# Side-chain replacements in a minibinder against a cupin mannose-6-phosphate isomerase

A tyrosine on a β-strand, accompanied by histidines and acidic residues in nearby loops, marked the binding site on the target, a cupin-superfamily mannose-6-phosphate isomerase from Zetaproteobacteria. All structures and binding changes were computed, not measured in the laboratory.

Target sequence: MKIIETERVEPEGLSHDPNIMKRILFHEGELPGSVRFSHALFKPGQRASAHLHEDLHEIFYILVGSGTIVINGERHGIKGGSCIRIDPGEEHELINSGQEDLAVIYFGLEG

Starting binder sequence: MTVDEALAEVRRLLREAERELDAGDGAAGWDFEQRAARLMHDVAHDPRLTDGERARFKAESRALMRGVRSELRDL

Co-folded model of the target and the binder:
Amino acid sequence: MKIIETERVEPEGLSHDPNIMKRILFHEGELPGSVRFSHALFKPGQRASAHLHEDLHEIFYILVGSGTIVINGERHGIKGGSCIRIDPGEEHELINSGQEDLAVIYFGLEG
Amino acid sequence: MTVDEALAEVRRLLREAERELDAGDGAAGWDFEQRAARLMHDVAHDPRLTDGERARFKAESRALMRGVRSELRDL
Repeated sequence: MKIIETERVEPEGLSHDPNIMKRILFHEGELPGSVRFSHALFKPGQRASAHLHEDLHEIFYILVGSGTIVINGERHGIKGGSCIRIDPGEEHELINSGQEDLAVIYFGLEG
Repeated sequence: MTVDEALAEVRRLLREAERELDAGDGAAGWDFEQRAARLMHDVAHDPRLTDGERARFKAESRALMRGVRSELRDL
């Protein structure tokens, strides 16, 4: 059993944009087949630039705020309560296109 | 490009990614990792590969990706 208080985790920059603050809650390998379970906070206008993973499914769960996710060039609106599954090879870009902070939980699964 | 050549290039790109991360340049490391990921995608969807070649490439390239430092597995 492991309990983590997100606010006690030291923030670090997202690889796509070091100005986007993430907090890694569970590191790769803590859960079998998982890749980093993290919290990220996007300020208005920030984006995780378009990228893909050929070896992972990814899950994003929107905690608060609203924005846009672009999947293979197609735009989708997202908001608090939205849950997004990205399949391997799907290029995606997460954008805080709103006026408030966008907070997300995200993680990858091998396969 | 052959499966062996593609695997060698994936391995090369991932080694470059780790070198940049070790040098303190996480953004450059991420860029090399993404180049490897895009190459993996392109080769896995190349219609010129046989089913056997595609399956082998997917399995071996994914094993290479799973072996990199966790800092390069950012989402």

The 75-residue binder met the target through its second and third helices and its C-terminal loop, which reached that tyrosine, target Tyr106. Each design was made from the template, meaning the best design up to that point.

## Leu75→Met

The binder's terminal Leu75 lay against target Tyr106, and its backbone hydrogen-bonded to target His51. Edited to methionine, the binder was predicted to bind about as strongly, and the template was kept. Met75 touched target Phe60 and Tyr106 but lacked the His51 bond, suggesting an even trade between similar hydrophobic residues.

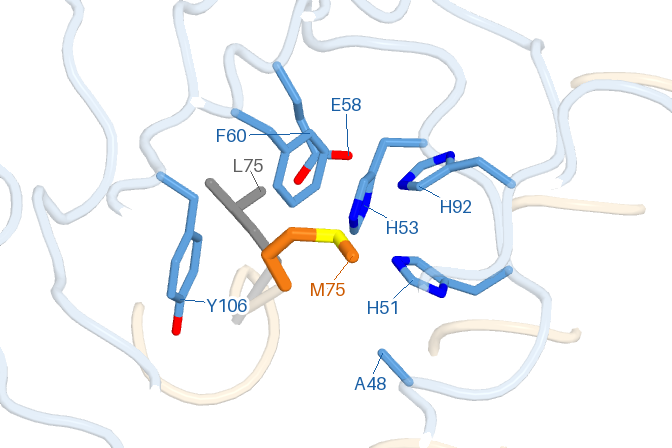
Leu75→Met near target His51, Phe60 and Tyr106, with the old side chain gray, the new one orange and target residues blue. The close-ups each come from a single predicted structure, whose polar contacts are dashed; the text follows the consensus of the predictions, so the two can differ.

## Asp74→Phe

Binder loop residue Asp74 formed a salt bridge with target Lys22 and hydrogen bonds with target Ser15, His53 and Tyr106. With phenylalanine, the design was likely on par with the template and was not adopted. The ring rested on target Val35, Arg36, Glu58 and Tyr106 through Gly108, so new packing may have offset the lost polar bonds.

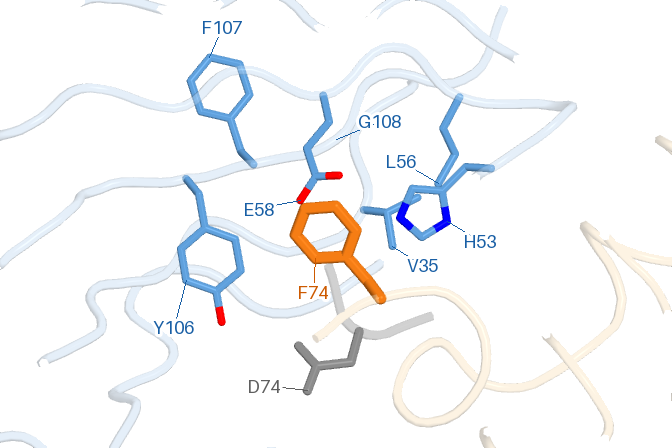
Asp74→Phe with target Val35, Glu58, Tyr106 and Phe107.

## Trp30→Leu

Trp30, in the binder's second helix, contacted target Ser15, His16 and His51. Following replacement by leucine, modelled binding was about as strong as before, and the template stood. Leu30 still reached target Ser15 and His16, implying that the larger ring's contact with His51 added little.

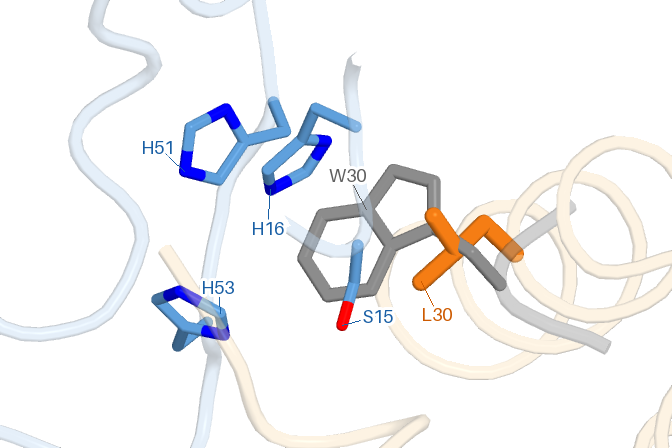
Trp30→Leu with target Ser15, His16 and His51.

## Arg38→Trp, Met40→Pro and Ala44→Leu

Tryptophan, proline and leucine entered the second helix together. Binder Arg38 had engaged target Ala50, Leu52 and Glu91, while Met40 leaned on target Glu54 and Ala44 only grazed it. The predicted hold on the target was far looser, and the design was dropped. The binder could not be placed reliably. Proline may have disrupted the helix, but no single replacement could be blamed.

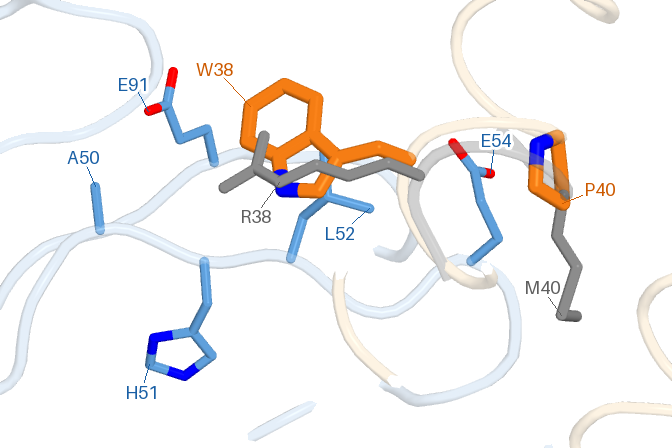
Arg38→Trp and Met40→Pro with target Leu52, Glu54 and Glu91.

## Arg73→Met

Arg73, in the binder's loop, formed salt bridges with target Glu28 and Asp55 and lay against target Val35 and Leu56. Given methionine, the binder was expected to bind worse, so arginine stayed. Met73 preserved the hydrophobic contacts and added others but lost the salt bridges, suggesting that this acidic patch favored a positive charge.

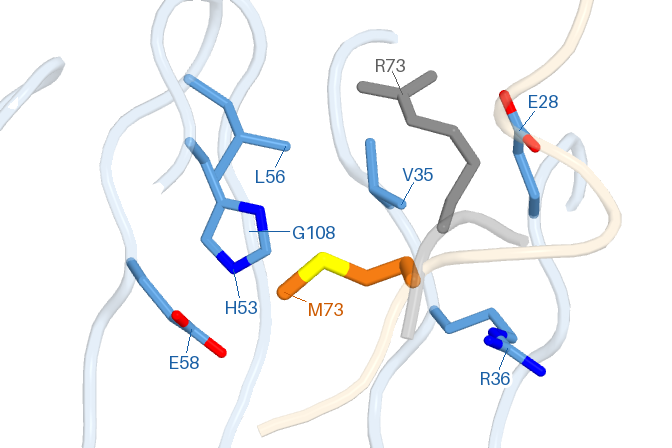
Arg73→Met with target Glu28, Val35, Arg36 and Leu56.

## Met65→His

Met65, in the binder's third helix, rested against target Asp55. With histidine there, the binder was predicted to bind less strongly, and methionine was retained. His65 kept the contact and added a hydrogen bond to Asp55, so the contacts did not explain the decline.

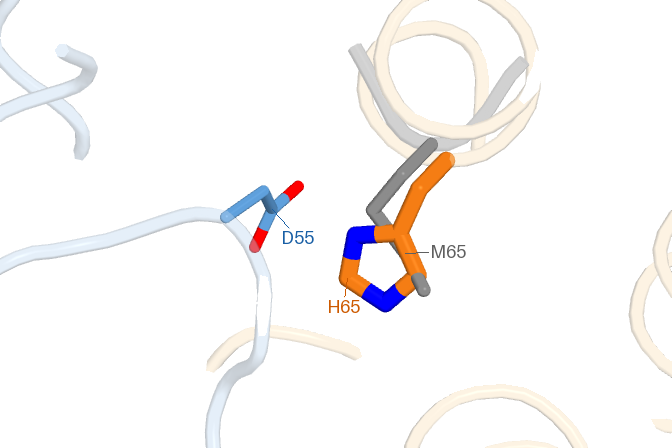
Met65→His with target Asp55.

## Ser70→Ala

Binder loop residue Ser70 touched target Glu28. Alanine made a likely better binder, which became the template. Ala70 contacted both Glu28 and Arg36 of the target, and binder Leu75 gained target Ala48, although some contacts elsewhere lapsed. A small nonpolar side chain may have let the loop settle more favorably.

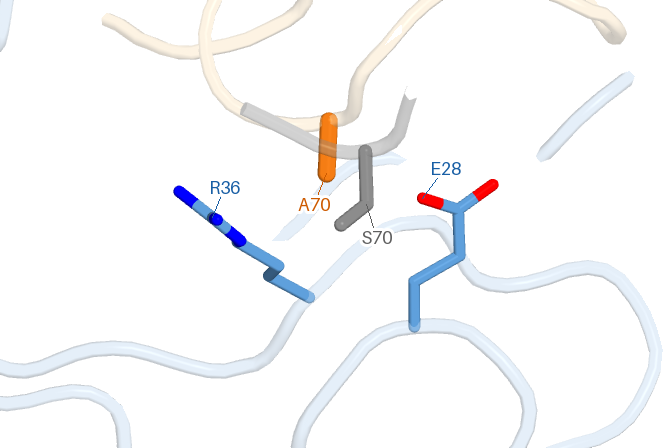
Ser70→Ala with target Glu28 and Arg36.

## Glu71→Trp

The backbone of the neighboring binder residue, Glu71, hydrogen-bonded to target Ser15. Following replacement by tryptophan, computed binding was weaker, and the design was set aside. Trp71 kept that bond and leaned on Ser15, but binder Asp74 lost its hydrogen bond to target Tyr106, and Leu75 left target Phe42 and Ala48. Added bulk or lost charge may have shifted the end of the loop.

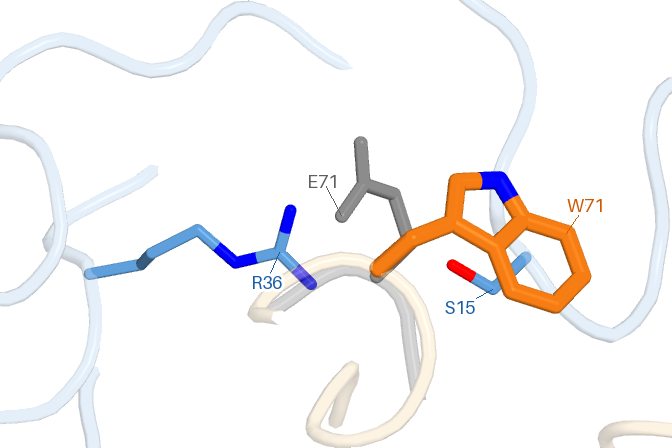
Glu71→Trp with target Ser15 and Arg36.

## Arg62→Leu

Arg62, in the binder's third helix, hydrogen-bonded to the backbone of target Glu54 and contacted target Asp55. The change to leucine loosened the predicted hold and was not kept. Leu62 still touched Asp55 but could not donate the hydrogen bond, and binder Glu33 now lay near that aspartate. Arginine had probably also tempered the repulsion between these acids.

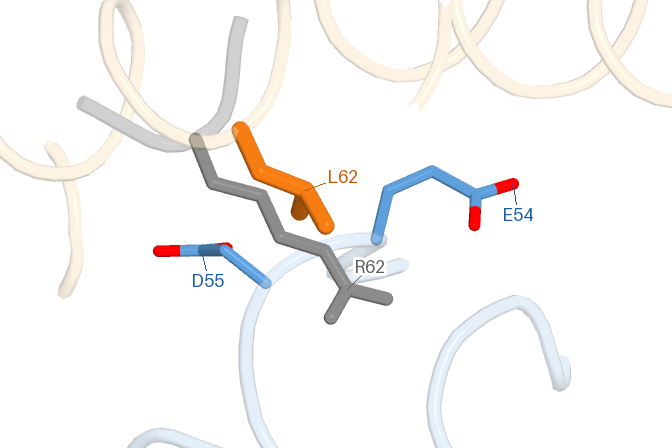
Arg62→Leu with target Glu54 and Asp55.

## Arg38→Tyr

In the template, binder Arg38 lay on target Leu52 and formed a salt bridge with target Glu91. Given tyrosine, the binder was expected to bind much the same, leaving the template unchanged. Tyr38 contacted target His51 and Leu52 and hydrogen-bonded to Glu91, apparently an adequate substitute for the charge pair.

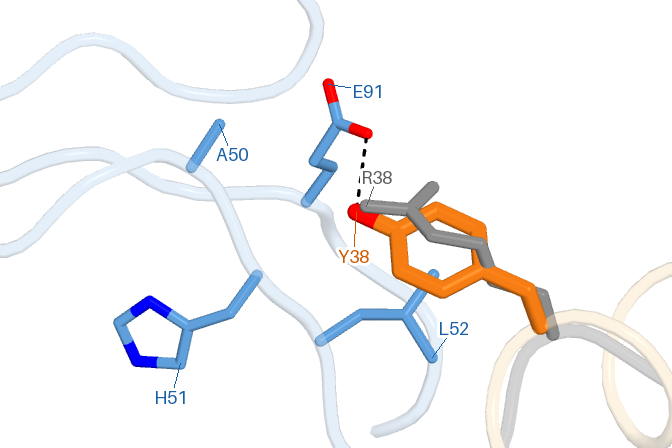
Arg38→Tyr with target His51, Leu52 and Glu91.

## Asp74→Thr

Binder Asp74 now formed salt bridges with target Lys22 and Arg36 and a hydrogen bond with target Tyr106. Edited to threonine, the binder was predicted to bind more strongly and became the template. Thr74 itself only brushed the target, but binder Glu71 gained packing with target Arg36, Arg73 a backbone hydrogen bond to target His53, and Leu75 contact with target His51. The benefit probably came through these neighbors.

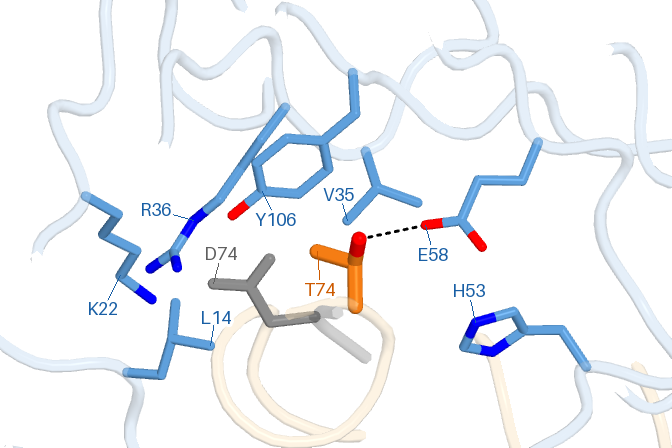
Asp74→Thr with target Lys22, Arg36, His53 and Tyr106.

## Ala70→Asp

Binder Ala70 sat against target Glu28 and Arg36. Aspartate made a likely poorer binder than the template, so alanine remained. Asp70 brought a negative charge close to target Glu28, and binder Glu71 lost its salt bridge to target Arg36. Either effect could have contributed.

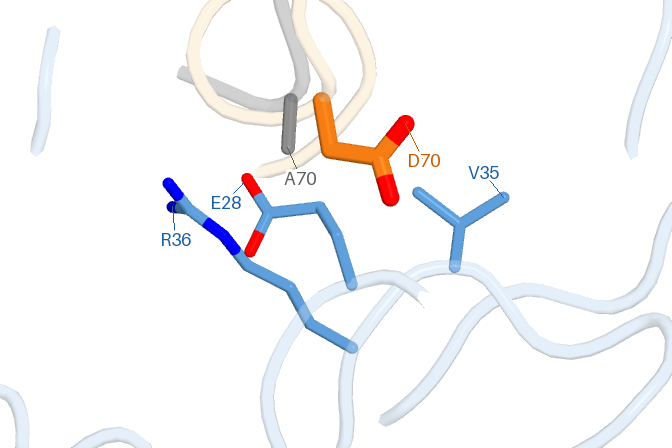
Ala70→Asp with target Glu28, Val35 and Arg36.

## Glu71→Val

Binder Glu71 paired with target Arg36 and hydrogen-bonded through its backbone to target Ser15. Following replacement by valine, modelled binding was far weaker, and glutamate was kept. Val71 made no lasting contact, and binder Ala70 and Arg73 also lost interactions, despite new salt bridges from binder Arg66 and Arg69. As tryptophan had also fared worse, the glutamate probably helped anchor the loop.

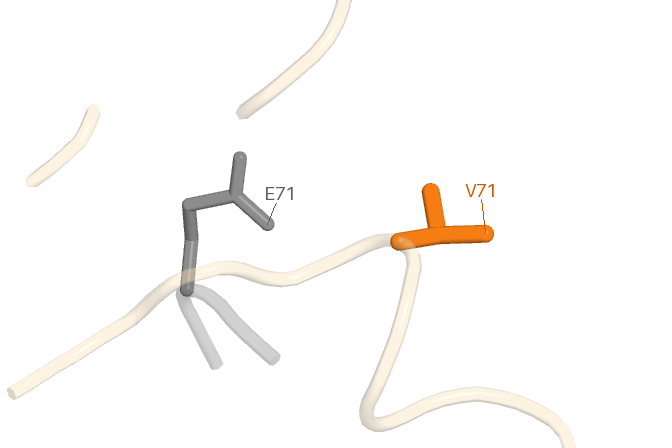
Glu71→Val, with the old binder laid onto the new pose and no target residue near enough to draw.

## His45→Arg

His45, in the binder's second helix, scarcely reached target Glu54. The change to arginine left the predicted hold neither tighter nor looser and was not carried forward. Arg45 formed a salt bridge with Glu54, but at the edge of the interface, competition from water may have cancelled its value.

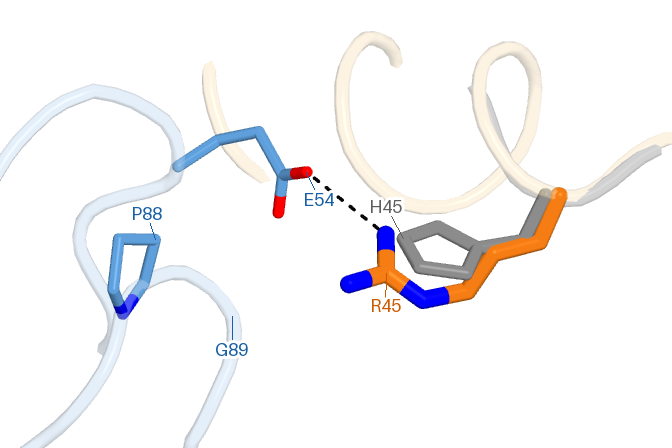
His45→Arg with target Glu54, Pro88 and Gly89.

## Gln34→Leu

Gln34, in the same binder helix, lay against target His51 and hydrogen-bonded to the backbone of target Leu52. Given leucine, the binder was expected to bind worse, and the template stood. Leu34 retained the His51 contact but had no amide for the hydrogen bond, the likely source of the loss.

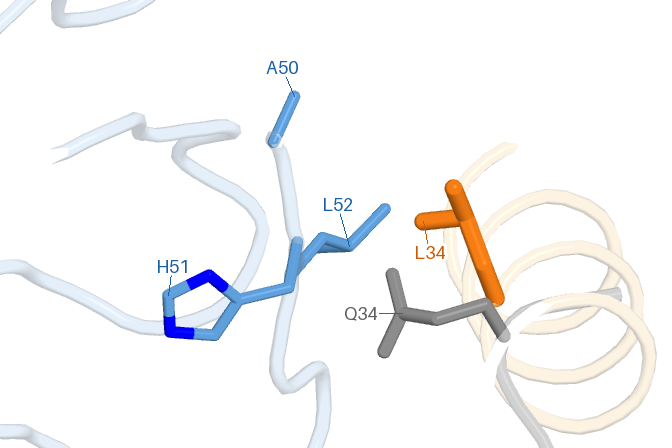
Gln34→Leu with target Ala50, His51 and Leu52.

## Arg38→Leu, Met40→Leu and Glu71→Tyr

Leucines replaced binder Arg38, which engaged target Leu52 and Glu91, and Met40, which touched target Glu54. Tyrosine replaced binder Glu71, the partner of target Ser15 and Arg36. This design was predicted to bind far less strongly and was discarded. No dependable bound arrangement emerged. The result fitted the earlier losses at position 71, though the three effects could not be separated.

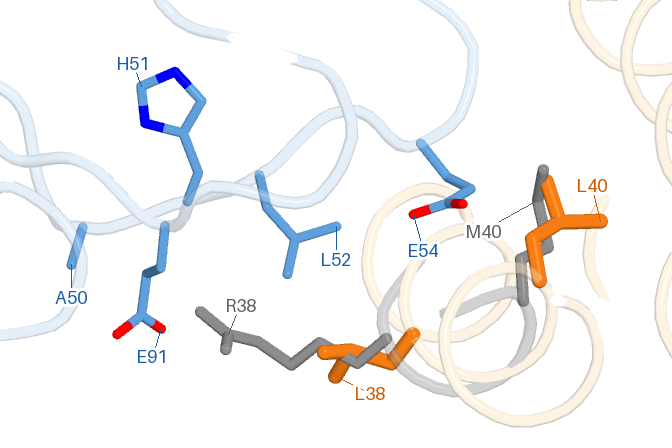
Arg38→Leu and Met40→Leu with target Leu52, Glu54 and Glu91.

## Arg38→Tyr, Arg69→Pro and Leu75→Met

Binder Arg38 contacted target Leu52 and Glu91, loop residue Arg69 had no consistent partner, and Leu75 lay among target Leu14, Ala48, His51, Phe60 and Tyr106. With tyrosine, proline and methionine respectively, the design was likely a better binder and became the template.

Tyr38 hydrogen-bonded to target Glu91. Met75 nestled against target Leu14, Phe42, Ala48 and Tyr106, with its backbone bonded to target Ser15, Lys22 and Tyr106. Pro69 made no stable contact but may have stiffened the loop. The other two replacements had each been neutral in earlier templates, but proline was never tested alone, so the gain could be assigned only to the combination.

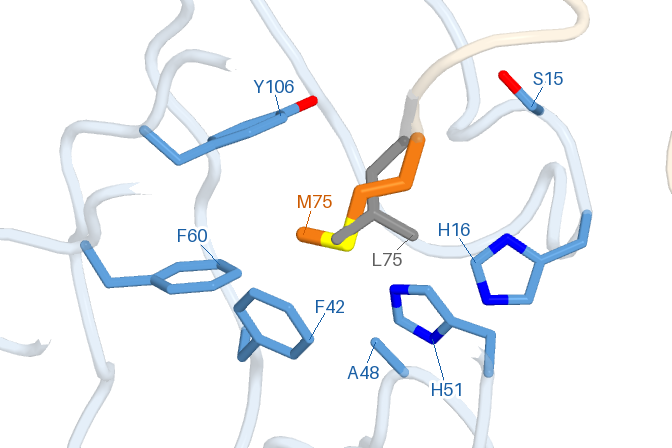
Leu75→Met with target Ser15, Phe42, Ala48 and Tyr106.

## The resulting design and the target's preferences

The best design carried Arg38→Tyr, Arg69→Pro, Ser70→Ala, Asp74→Thr and Leu75→Met. Its interface was modelled with confidence, and it was predicted to bind far better than the starting binder.

Final binder sequence: MTVDEALAEVRRLLREAERELDAGDGAAGWDFEQRAAYLMHDVAHDPRLTDGERARFKAESRALMRGVPAELRTM

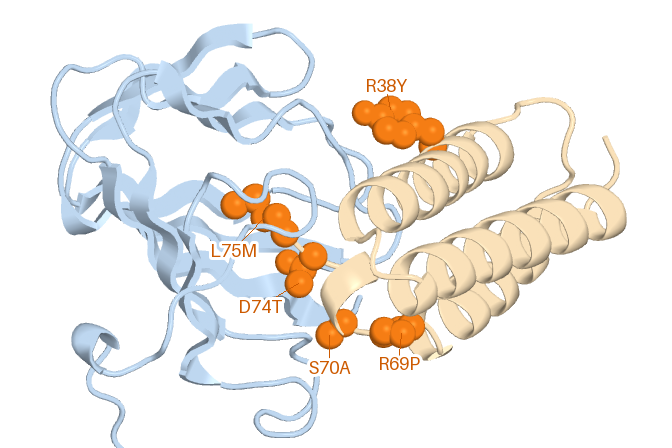
The final complex, with the target pale blue, the binder pale orange and side chains that differ from the start as orange spheres.

In the binder's C-terminal loop, the predictions favored a small, nonpolar residue at 70 beside target Glu28, glutamate at 71 facing target Lys22 and Arg36, and arginine at 73 near target Asp55. Threonine suited position 74 better than aspartate. Position 75 accepted either hydrophobic side chain against target Tyr106, with methionine favored in combination with Pro69 and Tyr38.

On the helices, the predictions favored binder Gln34 and Arg62, both hydrogen-bonded to the target backbone, and methionine over histidine at 65. Positions 30 and 45 tolerated the replacements tried, and 38 accepted arginine or tyrosine as a partner for target Glu91. The changes to avoid were a negative charge at 70, loss of the charged or amide groups at 34, 62, 71 and 73 and, less certainly, proline within the second helix.